Interviewer: What chemical problem does this site on the 8-oxo-dGTP diphosphatase of a Dependentiae bacterium pose?

Designer: Much of it is loop, mixing hydrophobic side chains with polar groups and charges of both signs. A binder has to cover the oily parts while compensating the polar ones for any water it displaces.

Interviewer: The target sequence is: MNTCTVIPYVLAYFTRVYENQEQVLLLYRSNTGFGNNQYGLPGGKINKNETPRQAVIREIKEELGIDVDEKNSILSTFLYFKGASRICMAFVFTITNWDGEPINIEASKHDHLAWYDSHNLPENILPRHALMIKQIQQGIVYAEEGFHSF

The starting design, a 79-residue minibinder, is: NKIDLDGILSALSEIMYMLQHGVKNEKQLNLTKENLISALKFYAGGTEEEAEKIRKMSKDELKAYVEKLIKKYMKIKNQ

Predicted starting complex, target first:
Amino acid sequence: MNTCTVIPYVLAYFTRVYENQEQVLLLYRSNTGFGNNQYGLPGGKINKNETPRQAVIREIKEELGIDVDEKNSILSTFLYFKGASRICMAFVFTITNWDGEPINIEASKHDHLAWYDSHNLPENILPRHALMIKQIQQGIVYAEEGFHSF
Amino acid sequence: NKIDLDGILSALSEIMYMLQHGVKNEKQLNLTKENLISALKFYAGGTEEEAEKIRKMSKDELKAYVEKLIKKYMKIKNQ
């Protein structure tokens, strides 16, 4: 019997309209094992004994220092993808309302945060995060990547 | 001293994805190289000698090298 190990993680898609521009909040990564000098969505791995929704709210507090009520988090898309040695599942939650102003709490891992035009993303964004933002914009609730047809 | 096999394999997978879908110019290629170098140092004891070799690679050479590394660390994991 061969059981698949699946690594679940969560991402937060903060969106707003500012000066007639739809924007997304991105973190600029630094001093990490992967993704340095690239933008990405806030988020992280899901801990034992928490739901994906609880995980995204925890990560938002840890990374951005803001509180989000669970009712203001909407699961917008999934990406199920095959990596080199394991399968990952990304849950992406759209955050529709929050208290306070996001600040860069984990300065040891992120150089800064910035709001970007959601339709003109930075060219150094993590490609899978750009893919998932596009999934949301296109209303794609679920996608698969990295699997081969037989 | 201990290699983080899950970490390096996860990073190599993302780097291969970048090479396949995200590298469209020299700036993006160099960013991908630096991410590979960082991952090797962080997870697997990578050296500056290896880093200098990586910096000189073409995109095709880099892709082949990452495939080789994935194979290497998968073999170690499966022992």

How certain is what follows?

Designer: Structures and binding effects alike are computed, not measured, and may be mistaken. Each design is made from, and compared with, the best so far, called the incumbent.

Interviewer: What happens with leucine in place of the binder's Ile8, glutamine in place of Leu31 and alanine in place of Lys75?

Designer: The combination is predicted to be tolerated, with no real gain, so the start remains the incumbent. The start has no reliable placement on the target, whereas here Gln31, on helix 2, hydrogen-bonds to the backbone of target Asn36. Binder Leu8 and Ala75 make no consistent contact.

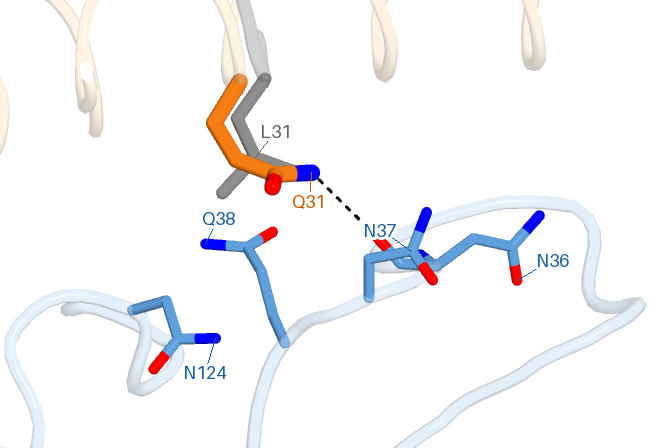
Glutamine in place of Leu31, with the old side chain gray, the new one orange, and target Asn36, Asn37, Gln38 and Asn124 blue. Only one of the repeated predictions is pictured each time, with dashes for its possible hydrogen bonds; the text goes by what most predictions agree on, which may be fewer bonds.

Interviewer: And leucine in place of Ala39, with tyrosine in place of Ile70?

Designer: This design underperforms in silico and is dropped. Both mutations add bulk, on helices 2 and 4 respectively, but without a dependable binding mode there are no contacts to explain the loss.

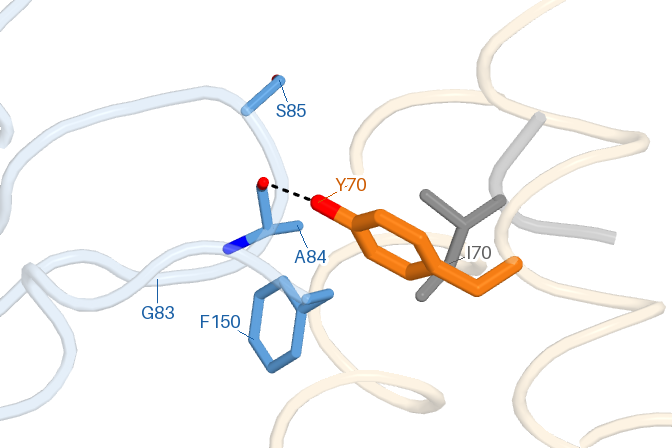
Tyrosine in place of Ile70, with target Gly83, Ala84, Ser85 and Phe150.

Interviewer: What about histidine in place of Glu14 and glutamine in place of Tyr17?

Designer: Predicted affinity decreases. Helix 1 gives up a negative charge and a phenol ring together, and the binder's placement is still uncertain, so neither mutation can be singled out.

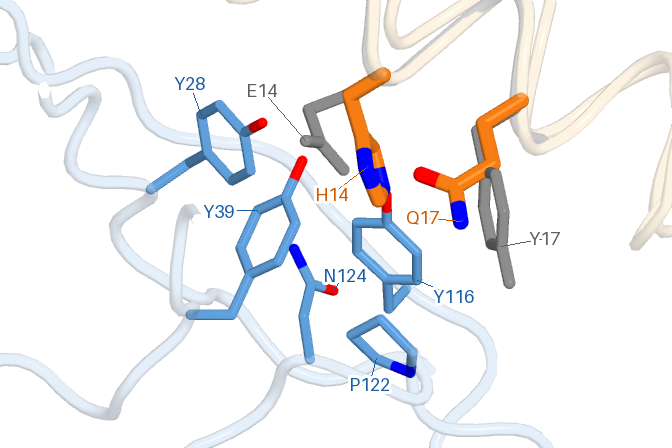
Histidine in place of Glu14 and glutamine in place of Tyr17, the old binder laid onto the new pose, with target Tyr28, Tyr39, Tyr116, Pro122 and Asn124.

Interviewer: And methionine in place of Glu14, alone?

Designer: That is also predicted to diminish binding, and the start stays. Neither design docks convincingly, but since methionine is similar in length and uncharged, the result suggests that the carboxylate is useful.

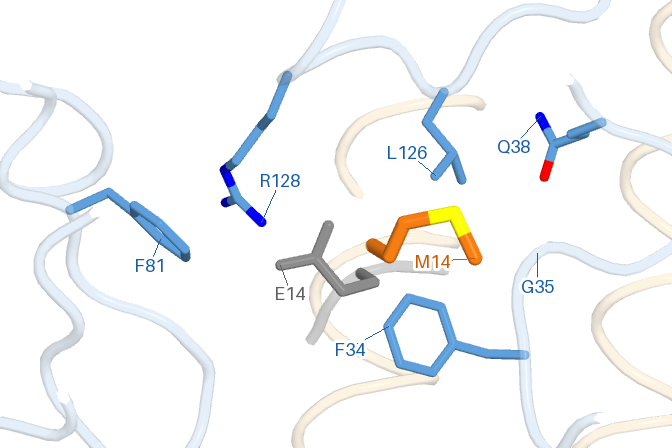
Methionine in place of Glu14, with target Phe34, Phe81, Leu126 and Arg128.

Interviewer: How does phenylalanine in place of Tyr17 fare alongside histidine in place of Ser38?

Designer: The pair outperforms the start in silico and becomes the incumbent, now with a defined binding mode. Phe17 rests against target Pro127, Arg128 and Glu145. His38, on helix 2, hydrogen-bonds to the backbone of target Thr32 and lies against Gly33 and Asn36. Losing the hydroxyl may make the ring easier to bury, and histidine reaches farther than serine, but their contributions cannot be separated.

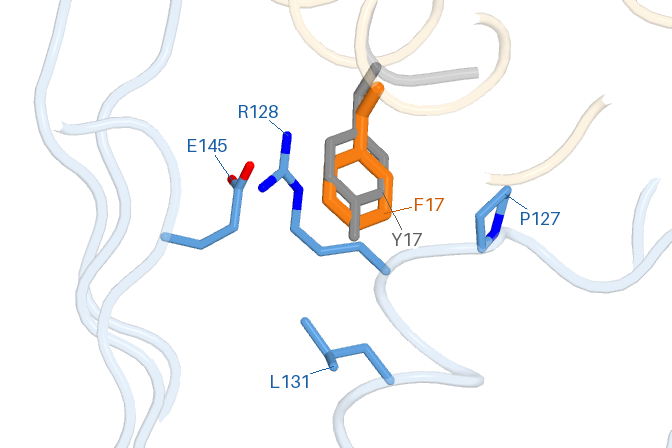
Phenylalanine in place of Tyr17, with target Pro127, Arg128, Leu131 and Glu145.

Interviewer: What does methionine in place of Ala11 do?

Designer: Predicted affinity is about unchanged, so alanine stays. Either side chain meets target Phe34 from helix 1. With methionine, binder Leu31, His38 and Phe42 lose contact with target Asn124, Asn36 and Thr32, respectively. There seems to be room for a flexible chain, but no net reward.

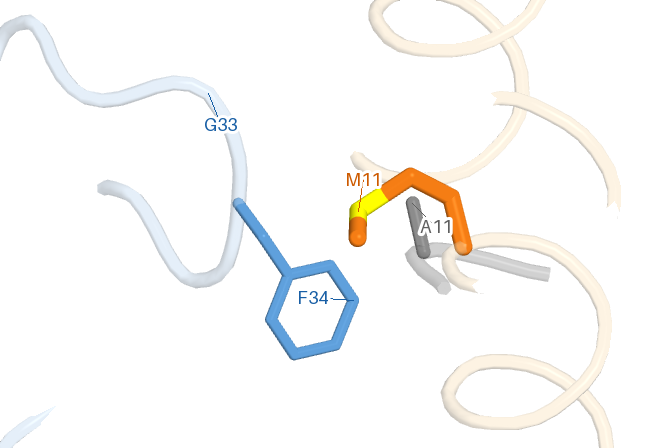
Methionine in place of Ala11, with target Gly33 and Phe34.

Interviewer: And phenylalanine in place of Ser13?

Designer: It is predicted to be severely damaging. Ser13, on helix 1, sits against target Gly83 and Ala84 and hydrogen-bonds to the Ala84 backbone. With phenylalanine, the binder has no clear placement. The ring cannot make that bond and is probably too large for so close an approach.

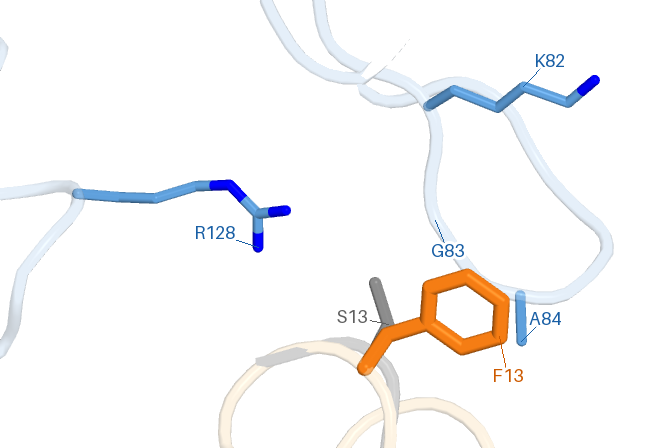
Phenylalanine in place of Ser13, with target Lys82, Gly83, Ala84 and Arg128.

Interviewer: What of valine in place of Glu14, with tyrosine in place of Gln28?

Designer: Predicted affinity decreases sharply, and the binding mode becomes uncertain. In the incumbent, Glu14 lies against target Phe34 and forms a salt bridge with Arg128, while Gln28, on helix 2, only grazes target Glu123. Valine cannot pair with arginine and is a poor helix former, making it a plausible cause, though the tyrosine may contribute.

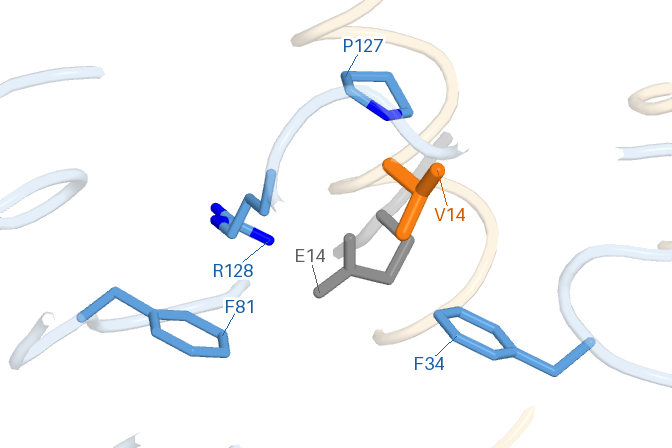
Valine in place of Glu14, with target Phe34, Phe81, Pro127 and Arg128.

Interviewer: How about arginine in place of Gln20?

Designer: This is predicted to boost binding and is carried forward. Gln20, on helix 1, has no lasting contact, whereas arginine brushes target Glu145. Elsewhere, binder Phe17 gains contact with target Leu131, and binder Asn35 a hydrogen bond to target Gln38. Attraction between opposite charges may help seat the binder, although no salt bridge appears here.

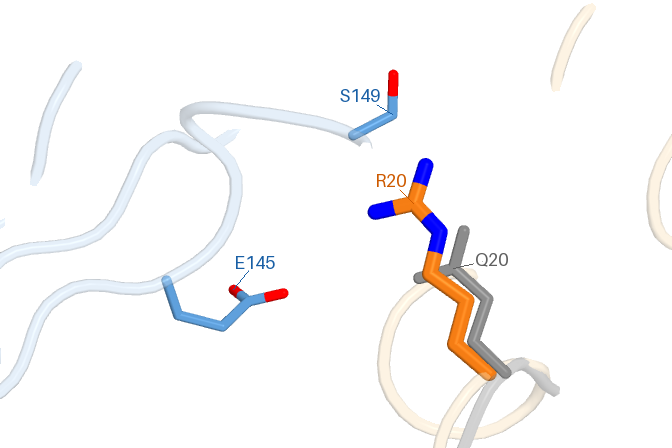
Arginine in place of Gln20, with target Glu145 and Ser149.

Interviewer: And aspartate in place of Tyr43?

Designer: It underperforms the new incumbent in silico. Tyr43, on helix 2, covers target Gly33, which aspartate hardly reaches. Binder Ile15 and Met18 also lose target Phe34, and binder Leu31 loses target Gln38. New contacts from Ser13 to target Ala84 and from Phe42 to target Asn31 apparently do not repay the lost hydrophobic cover.

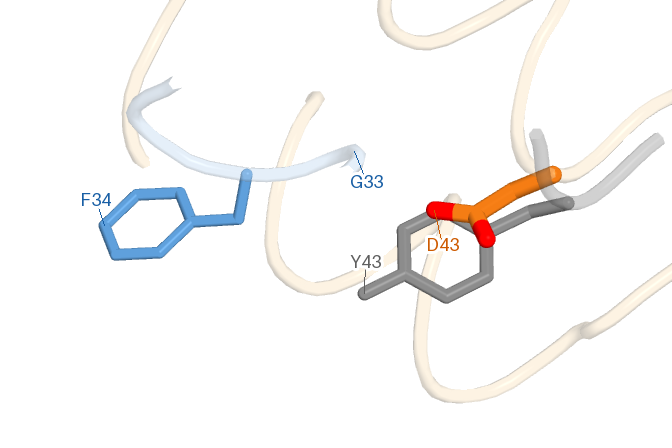
Aspartate in place of Tyr43, with target Gly33 and Phe34.

Interviewer: What comes of tyrosine in place of Glu14?

Designer: Predicted binding falls steeply, and the complex is no longer well defined. Glutamate touches target Phe34 and Arg128 and pairs with the arginine's charge. Histidine, methionine, valine and tyrosine all lack a negative charge and all appear in poorer designs, so the salt bridge is the likely common factor.

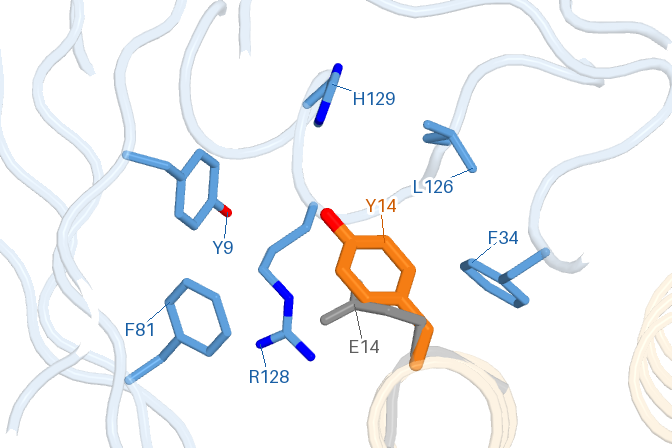
Tyrosine in place of Glu14, with target Phe34, Phe81, Arg128 and His129.

Interviewer: What about tryptophan in place of Phe17, with tyrosine in place of Met74?

Designer: Together they are predicted to be highly damaging, leaving no reliable docking. Phe17 fits against target Pro127, Arg128, Leu131 and Glu145, and Met74, on helix 4, against target Ser85. Either bulkier replacement could crowd its neighbours.

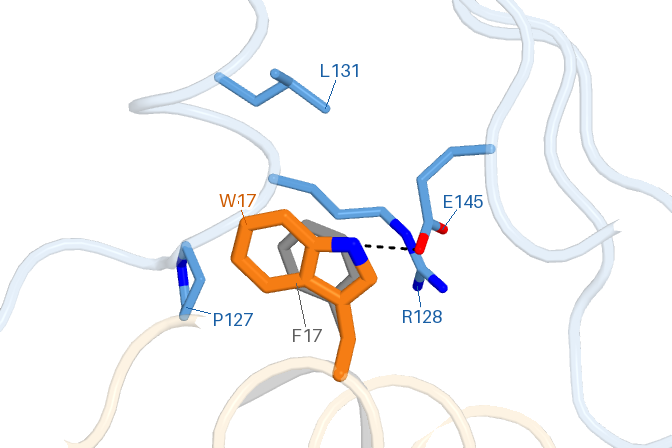
Tryptophan in place of Phe17, with target Pro127, Arg128, Leu131 and Glu145.

Interviewer: And aspartate in place of Phe17, phenylalanine in place of Asn35 and phenylalanine in place of Tyr43?

Designer: This design underperforms by a wide margin in silico and cannot be placed with confidence. Besides the ring at position 17, it removes the helix 2 amide that hydrogen-bonds to target Gln38 and the backbone of Gly35 and Asn36. Position 43, previously against target Gly33, loses only a hydroxyl. This design alone cannot apportion the blame.

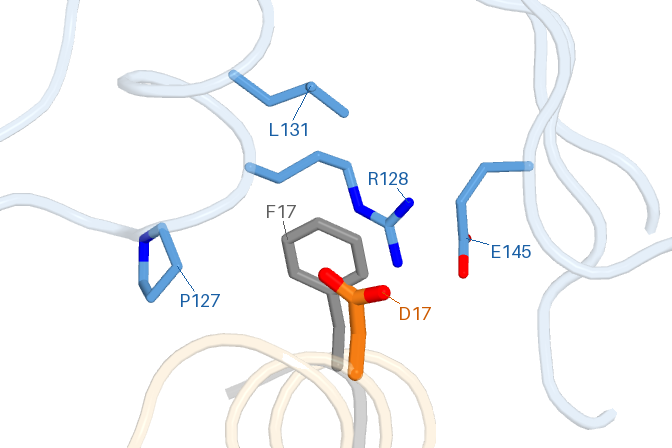
Aspartate in place of Phe17, the variant laid onto the earlier design's pose, with target Pro127, Arg128, Leu131 and Glu145.

Interviewer: What happens with tryptophan in place of Ala11, isoleucine in place of Gly22 and glutamine in place of Phe42?

Designer: Predicted affinity decreases greatly, and no clear binding mode survives. In the incumbent, Ala11 meets target Phe34, Gly22 skims target Pro127, and Phe42 lies over target Thr32 and Gly33. Rigid tryptophan might not fit where flexible methionine does, but added bulk at position 22 or the missing ring at 42 could matter equally.

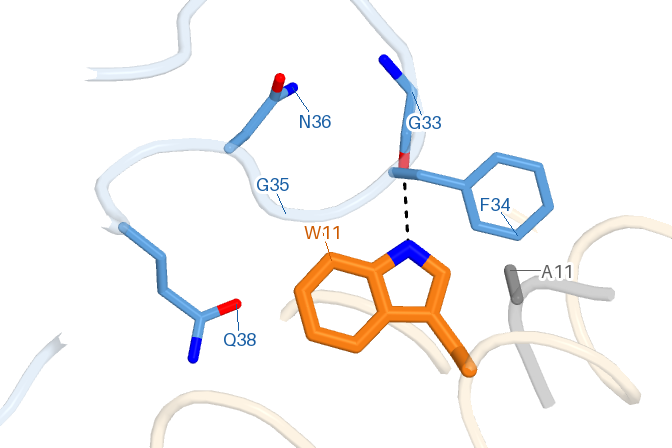
Tryptophan in place of Ala11, with target Gly33, Phe34, Gly35, Asn36 and Gln38.

Interviewer: And aspartate in place of Phe17 by itself?

Designer: It is predicted to diminish binding drastically, so this mutation alone suffices to unsettle the modelled complex. A short carboxylate probably cannot reproduce the ring's packing against target Pro127 and Leu131. Although target Arg128 offers a positive charge, nearby Glu145 may repel it.

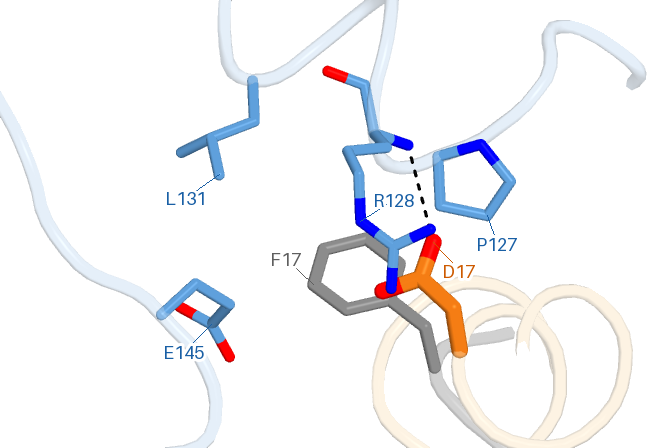
Aspartate in place of Phe17, with target Pro127, Arg128, Leu131 and Glu145.

Interviewer: How does arginine in place of Lys27 fare?

Designer: Predicted affinity increases, giving a new incumbent. The lysine, on helix 2, has no stable partner, whereas arginine forms a salt bridge with target Glu123. The charge is the same, so the guanidinium's reach and geometry probably make the difference. Meanwhile, binder His38 trades packing against target Asn36 for a hydrogen bond, and Phe17 loses contact with target Leu131.

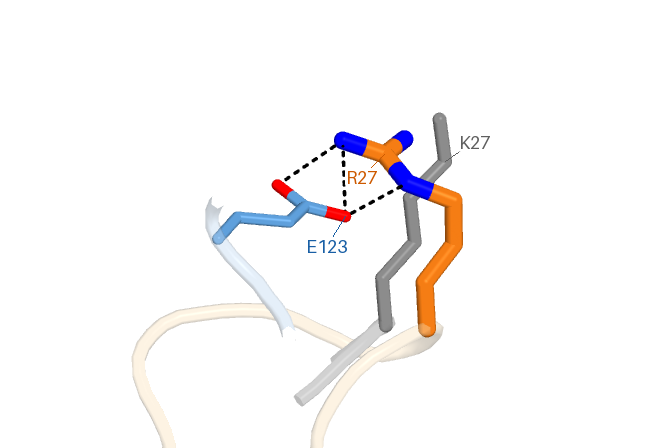
Arginine in place of Lys27, with target Glu123.

Interviewer: What about glycine in place of Ser13, serine in place of Ala39 and tyrosine in place of Phe42?

Designer: The combination is predicted to be advantageous and is kept. Ser39 hydrogen-bonds to the backbone of target Gly33, which alanine only grazes. Tyr42 covers target Thr32 and Gly33, where the incumbent's phenylalanine meets just Gly33. Gly13 gives up serine's contact with target Gly83 and its bond to Ala84, which it now merely brushes. The helix 2 gains may outweigh that loss, but no mutation is isolated.

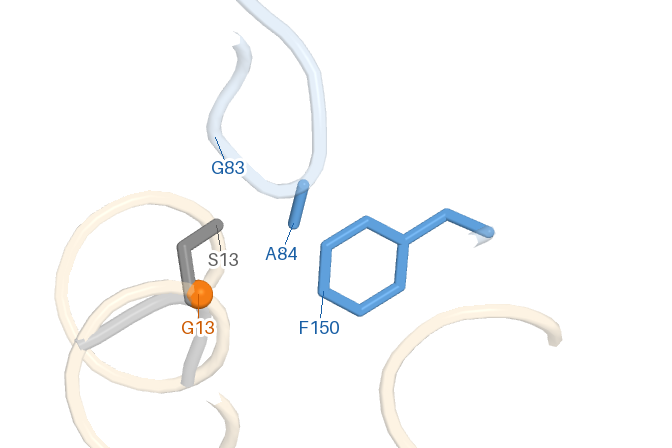
Glycine in place of Ser13, with target Gly83, Ala84 and Phe150.

Interviewer: Which design is best overall?

Designer: That one, which far outperforms the start in silico and has a confidently predicted interface. It carries Gly13, Phe17, Arg20, Arg27, His38, Ser39 and Tyr42.

Its sequence is: NKIDLDGILSALGEIMFMLRHGVKNERQLNLTKENLIHSLKYYAGGTEEEAEKIRKMSKDELKAYVEKLIKKYMKIKNQ

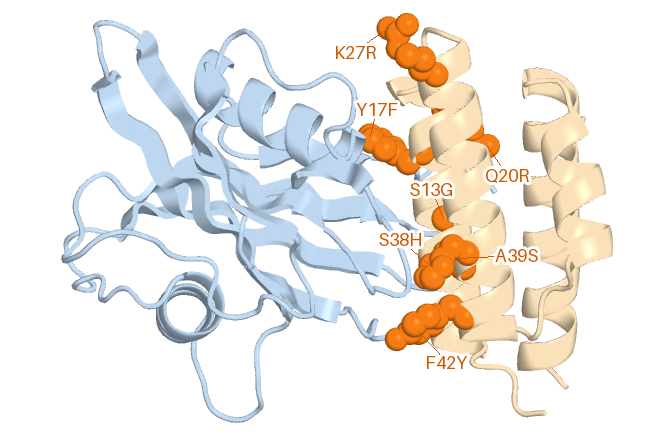
The whole final complex, with the target pale blue, the binder pale orange and side chains that differ from the start as orange spheres.

Interviewer: So what does this target want from a binder?

Designer: On helix 1, the predictions favor glutamate at 14, paired with target Arg128, and phenylalanine at 17, against target Pro127, Arg128, Leu131 and Glu145. Single mutations support both. Around them, binder Ala11, Ile15 and Met18 give target Phe34 hydrophobic cover.

Along helix 2, they favor hydrogen bonds from Asn35, His38 and Ser39 to the backbone of the target's Thr32 to Asn36 loop, with aromatic rings at 42 and 43 over target Gly33. They also favor arginine at 27, paired with target Glu123, and at 20, which finally hydrogen-bonds to target Ser149. Binder Asp6 pairs with target Arg86, though no mutation tests it.

The predictions argue against removing the charge at binder position 14, exchanging the rings at 17 or 43 for aspartate, and putting a bulky ring at 13, where they favor something as small as serine or glycine.